User: The target is a ProQ/FINO family protein from Enterobacteriaceae: KPKPLKVGITDDLIQDIAIRELAFGAGALRAAVASYVQSPRYYRALMAGGARYDLKEQPCGDVTPQEQKEAETRLMVLNDRRKARKPR

The starting minibinder is: MSKSILALILSAIAEVLKEDGDNDDMVDVFAKTYSESNGKDVKGMSKKDIKKMMLEMAKEMKEALEQ

A model of the two together, with the target as the first chain:
């Protein structure tokens, strides 16, 4: 189950892979993180609230009430788009 | 050994794409961000081809993390 992540964690991850000398494309990494944090599963995790976690899996902040409301709005948009694609 | 947040993200992406469900939103976000980051245009690729690219990239990145 997804957990809320640090805002801006992508830049931390890019720096981490560069330090480790891993042969990742930064663009591919950015795209992977973006698709994950903009998924329905992730929005549901934000709506549940709680702590945000950094790349070391340590608590580093909280999901604010404003962030929870924004996640709900974004999830509603995705659900409406899915309804438009499904018969019912 | 695989407590990496990156490994978690890659596994979650692969899981969603392998499920027989609606993952168009995830694919759209990936394609848009990838084009913006690389300056490469994936505009001519079908969603099926983009999904294949995402799975291959997730697999390659996970293997690199486990070296």
């Amino acid at each position: 189950k997804p957990k809320p992540l640090k805002v801006g964690i992508t830049d931390d991850l890019i720096q981490d892979i560069a330090i480790r000398e891993l042969a990742f494309g930064a663009g591919a990494l950015r795209a992977a993180v973006a698709s994950y944090v903009q998924s329905p599963r992730y929005y549901r995790a934000l709506m549940a609230g709680g702590a945000r976690y950094d790349l070391k899996e340590q608590p580093c902040g909280d999901v604010t009430p404003q962030e929870q409301k924004e996640a709900e709005t974004r999830l509603m948009v995705l659900n409406d788009r899915r309804k438009a694609r499904k018969p019912r | 050994m695989s407590k990496s947040i990156l490994a978690l993200i890659l596994s979650a992406i692969a899981e969603v794409l392998k499920e027989d469900g609606d993952n168009d939103d995830m694919v759209d976000v990936f394609a848009k961000t990838y084009s913006e980051s690389n300056g490469k245009d994936v505009k001519g690729m079908s969603k099926k081809d983009i999904k294949k690219m995402m799975l291959e990239m997730a697999k390659e990145m996970k293997e690199a993390l486990e070296q």

How does it sit?

Model: Its first helix lies against the target's Leu5, Ala32 and Tyr36, its second follows the target's Gly27 to Gln38, and its third covers the target's Phe24. Acidic binder residues pair with the target's Arg41, Arg81 and Arg85. All structures and binding outcomes here are computed predictions, not measurements.

User: What does S37G do to binding?

Model: Nothing, by prediction. The binder's Ser37 rests against the target's Gly27, and glycine gives up that touch, which apparently matters little. The starting design stays.

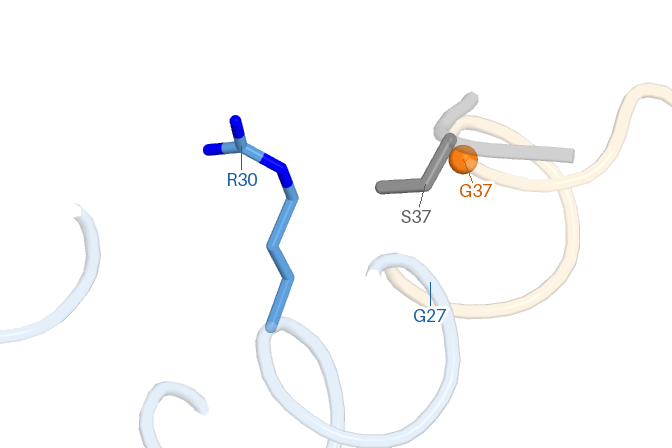
S37G near the target's Gly27 and Arg30, with the old side chain gray, the new one orange and target residues blue. Throughout, dashed lines are the polar contacts of just the one model drawn; the discussion ignores those that don't recur across predictions.

User: Is L6F+L10K+M57Q better, worse or a tie?

Model: Worse, as predicted. Binder position 6 shifts from the target's Phe24 and Leu29 to its Leu13 and Ile17. Lys10, like the leucine before it, finds no steady partner, and Gln57 keeps methionine's contact with the target's Ala28. No single swap can be blamed, and none is kept.

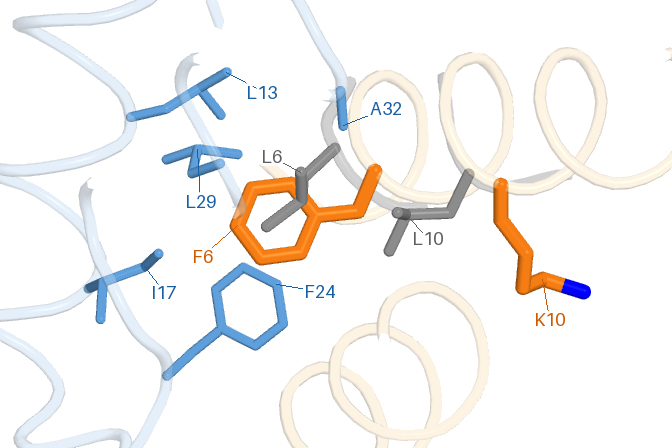
L6F and L10K with the target's Leu13, Ile17, Phe24, Leu29 and Ala32.

User: Would V16I make it bind any differently?

Model: No, predicted binding is essentially the same. Isoleucine settles against the target's Arg41, which valine only grazes, but that is not enough for the swap to be kept.

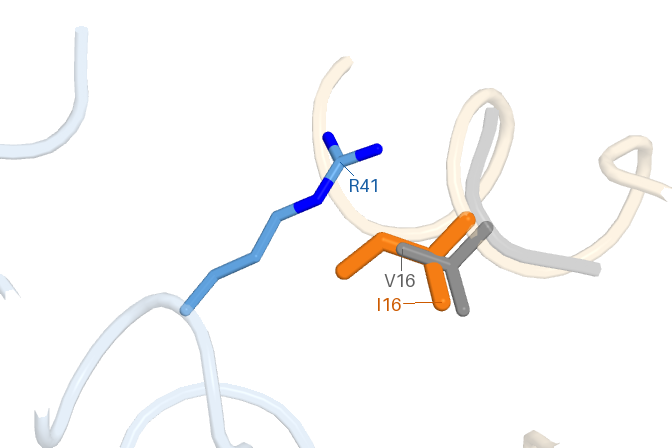
V16I beside the target's Arg41.

User: Is the L10F variant a weaker or stronger partner?

Model: Stronger, the model suggests. The binder's Leu10 has no lasting target contact, whereas phenylalanine reaches the target's Phe24, Leu29 and Ala32. The ring probably fills a hydrophobic space that leucine leaves open. This becomes the best design so far.

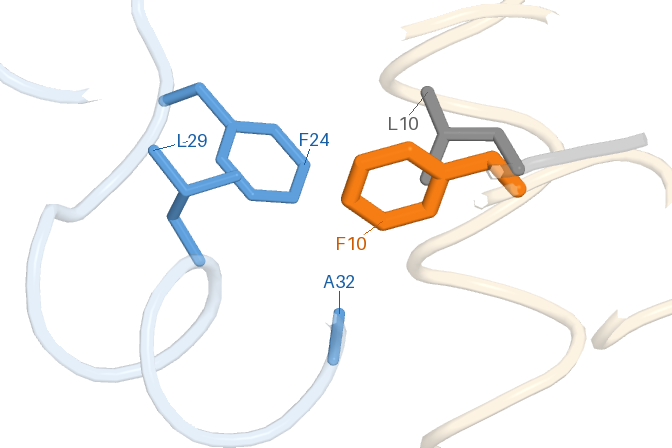
L10F with the target's Phe24, Leu29 and Ala32.

User: What does L6A do to binding?

Model: It impairs predicted binding, so Leu6 stays. The binder's leucine leans on the target's Leu13, which alanine hardly reaches, and the binder's Phe10 also loses the target's Phe24. Leucine's bulk may help seat this part of the helix.

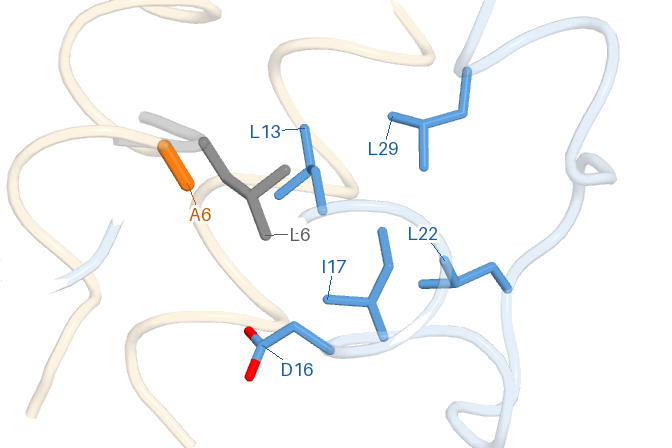
L6A with the target's Leu13, Asp16, Ile17, Leu22 and Leu29.

User: Should we expect M1S to improve the binder?

Model: Yes, improvement is expected. The binder's Met1 only brushes the target's Leu55 and Lys56, while Ser1 makes a backbone hydrogen bond to the target's Glu57. A smaller residue may let the chain end settle closer. The swap joins L10F in the best design so far.

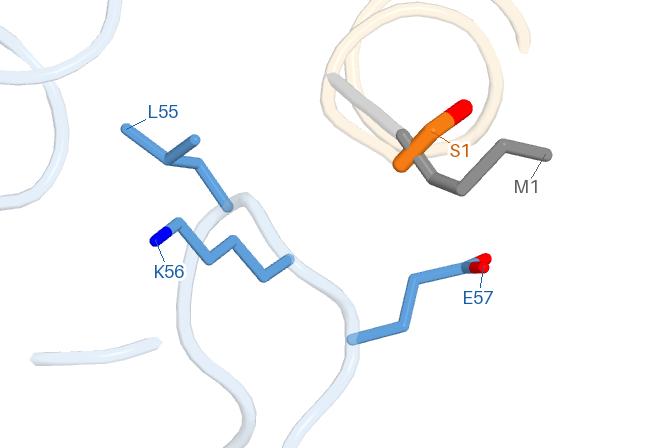
M1S near the target's Leu55, Lys56 and Glu57.

User: What follows from F10W+E19A+D22F?

Model: A predicted decline. Trp10 keeps the target's Ala32 but loses its Phe24 and Leu29. Ala19 and Phe22 give up salt bridges to the target's Arg41 and Arg85, though Phe22 lies against its Arg82. Any of these losses could contribute, and the set is dropped.

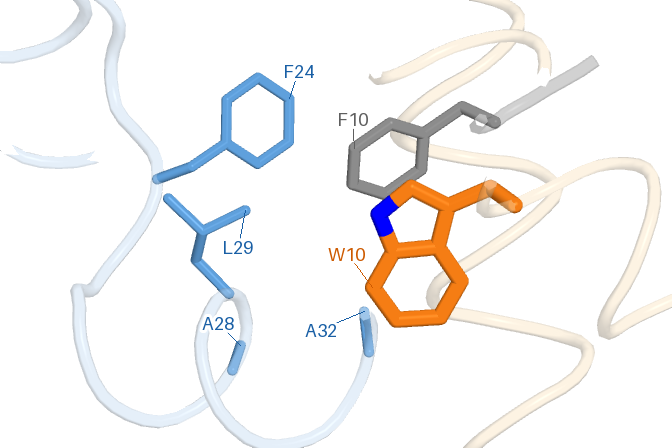
F10W with the target's Phe24, Ala28, Leu29 and Ala32.

User: How would you tag E19D+V29W+Y34N: better, worse or tie?

Model: Far worse in the prediction. The shorter Asp19 loses the salt bridge to the target's Arg41. Trp29 gains a hydrogen bond to the target's Gln38 but leaves its Ala34, and Asn34 scarcely meets the target's Gly27, Ala28 and Ala31, which tyrosine covers. Their separate effects are unknown, and none carries forward.

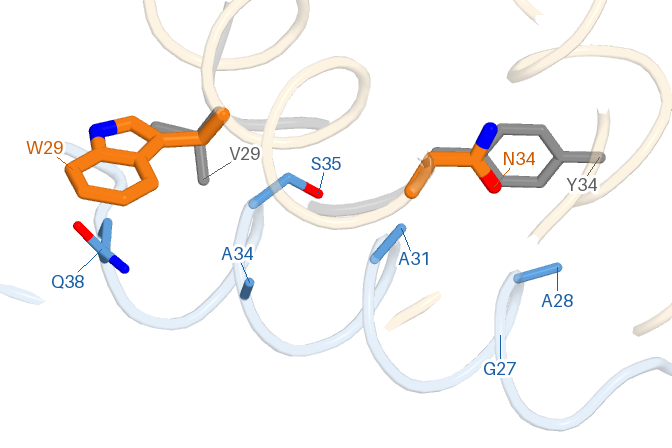
V29W and Y34N with the target's Gly27, Ala28, Ala31, Ala34, Ser35 and Gln38.

User: Would L6D bind any differently from the best design so far?

Model: Yes, much more weakly, by prediction. The binder's Leu6 here touches the target's Leu13 and Ile17. Aspartate keeps only Leu13 and sits close to the target's Asp16. Charge repulsion and an acid in greasy surroundings probably both hurt, and leucine stays.

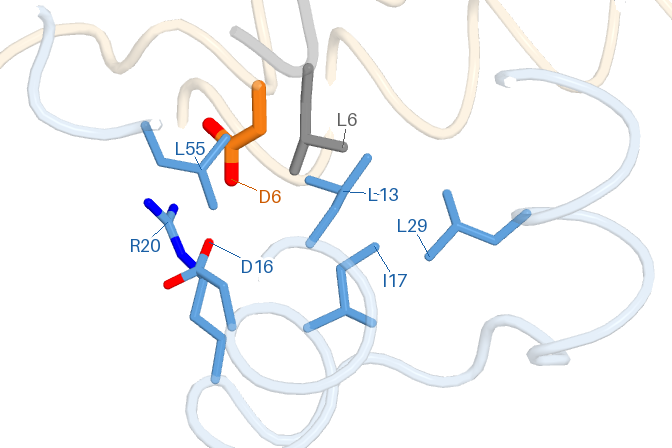
L6D with the target's Leu13, Asp16, Ile17, Arg20, Leu29 and Leu55.

User: Does K3S+V16I+F30Y make a weaker or stronger partner?

Model: A stronger one, the model suggests. The binder's Lys3 sits near the target's like-charged Arg20, whereas Ser3 hydrogen-bonds to it. Ile16, like valine here, contacts the target's Arg41, and Tyr30 adds the target's Ser35 to phenylalanine's Ala31 and Ala32. V16I alone was neutral earlier, hinting at the other swaps, but neither is isolated. All three enter the best design so far.

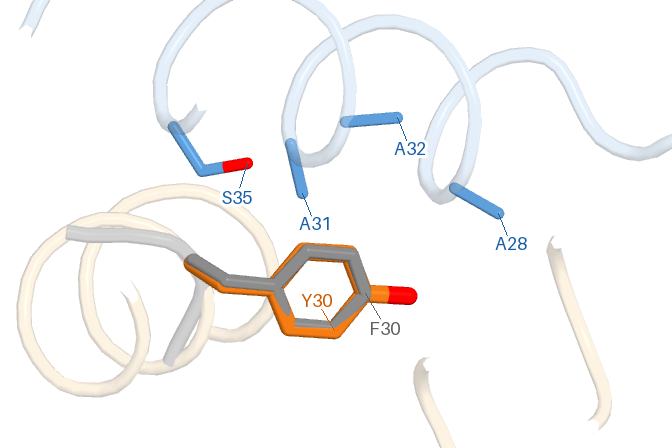
F30Y with the target's Ala28, Ala31, Ala32 and Ser35.

User: What effect does L8I have?

Model: It leaves predicted binding about unchanged. The binder's Leu8 contacts the target's Lys3 and Tyr36, while isoleucine merely skims Tyr36. That packing seems dispensable, though leucine is retained.

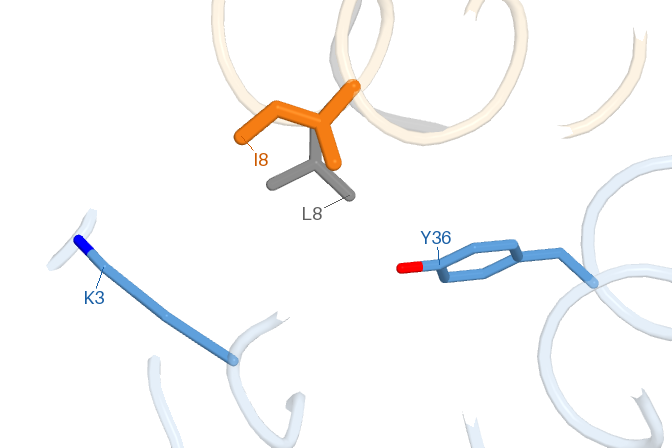
L8I beside the target's Lys3 and Tyr36.

User: Should we expect an improvement from F10L+Y30F+Y34F?

Model: No, expect a decline. Leu10 loses the target's Phe24 and Leu29 and hardly reaches its Ala32. Phe30 loses the target's Ser35, while Phe34 keeps tyrosine's contacts with its Ala28 and Ala31. Undoing the helpful L10F is a likely cause, though the others may contribute. The set is discarded.

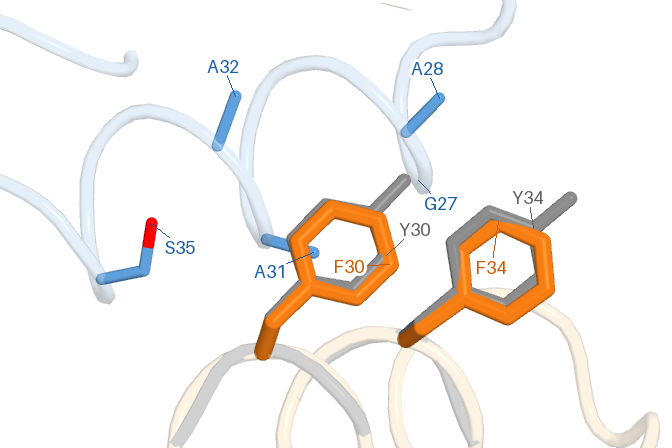
Y30F and Y34F with the target's Gly27, Ala28, Ala31, Ala32 and Ser35.

User: What change does S3D bring?

Model: None is predicted. The binder's hydrogen bond to the target's Arg20 becomes a salt bridge, yet the charge brings no clear gain, perhaps because water competes for it. Ser3 stays.

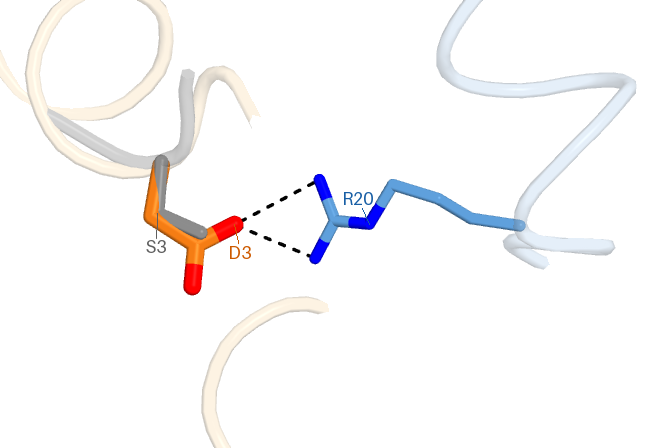
S3D beside the target's Arg20.

User: Better, worse or tie for L6Y+I16L+M26G?

Model: Much worse, as modelled. Tyr6 keeps the target's Leu13, reaches its Ile17, and hydrogen-bonds to its Asp16 and Leu13 backbone, but the binder's Ser2 loses its hold on the target's Asp16 and Leu55. Leu16 leaves the target's Arg41, and Gly26 trades packing against its Ser35 for a backbone hydrogen bond. Tyrosine may crowd the helix start, or glycine may loosen the second helix. None is kept.

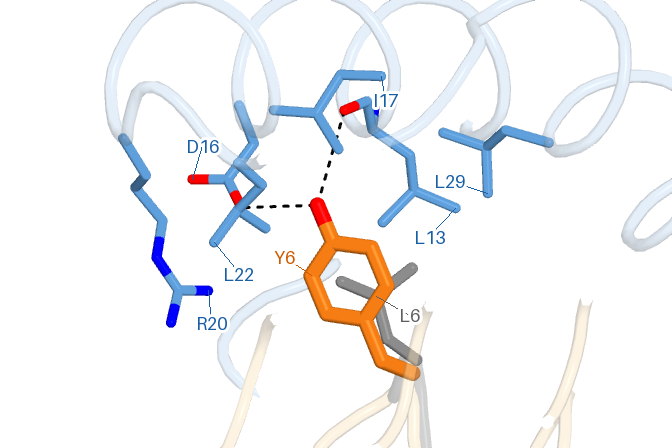
L6Y with the target's Leu13, Asp16, Ile17, Arg20, Leu22 and Leu29.

User: Would E15Q alter binding?

Model: No, essentially not in the prediction. The binder's salt bridge to the target's Arg41 becomes a hydrogen bond, which seems to suffice, possibly because the binder's Glu19 also pairs with that arginine. Glu15 remains.

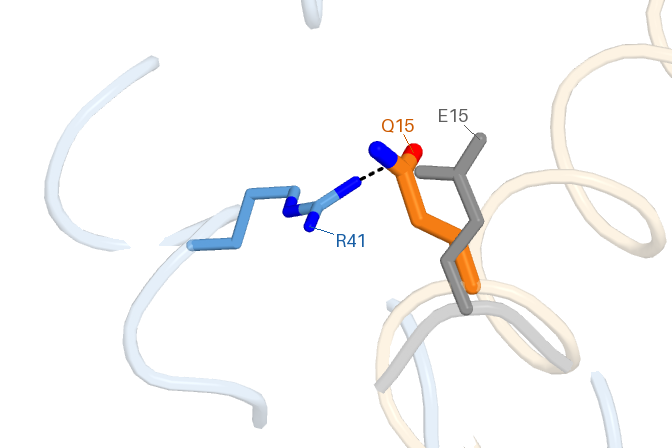
E15Q beside the target's Arg41.

User: Is the I13M variant a weaker or stronger partner?

Model: Weaker, the model suggests. The binder's Ile13 contacts the target's Ala32 and Tyr36. Methionine keeps only Ala32, and the binder's Leu8 also loses Tyr36. The branched, less flexible isoleucine probably fits better, and it stays.

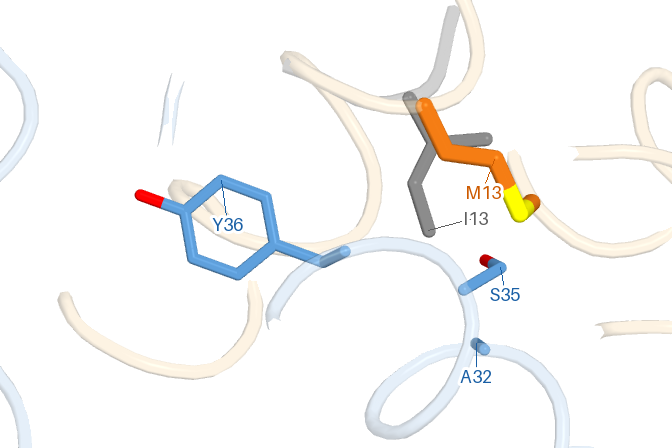
I13M with the target's Ala32, Ser35 and Tyr36.

User: Which design is best overall?

Model: The one carrying M1S+K3S+L10F+V16I+F30Y, predicted to bind far better than the start, with a confidently modelled interface: SSSSILALIFSAIAEILKEDGDNDDMVDVYAKTYSESNGKDVKGMSKKDIKKMMLEMAKEMKEALEQ

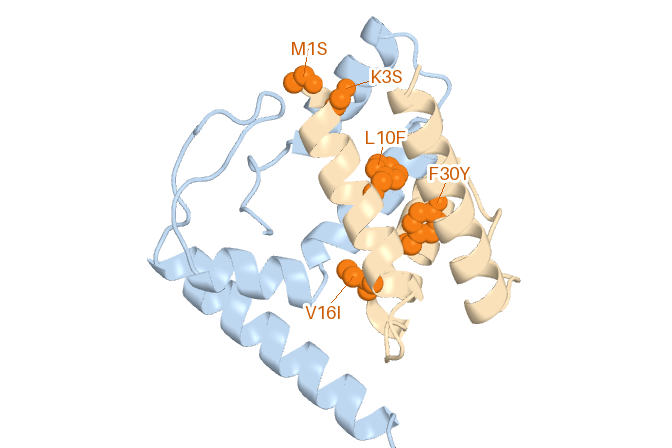
The final complex, target pale blue and binder pale orange, with side chains that differ from the start as orange spheres.

User: What does this target want from a binder?

Model: The predictions favor a closely fitted hydrophobic first helix: binder Phe10 against the target's Phe24, Leu29 and Ala32, Leu6 against its Leu13, and Ile13 against its Ala32 and Tyr36. They also favor serine at binder position 1, while serine or aspartate serves equally at 3, facing the target's Arg20.

The best design also lays binder Val29, Tyr30 and Tyr34 over the target's alanine-rich helix, and sets acids at 19, 22, 24 and 25 against the target's arginines. These positions were changed only in groups or not at all, so their individual worth is uncertain. Binder positions 8, 15, 16 and 37 tolerate the single swaps tried.

The predictions argue against alanine and especially aspartate at binder position 6, and methionine at 13. Less certainly, since the evidence comes from combined swaps, they discourage aromatic rings at 6, replacing Phe10, and giving up Glu19's salt bridge.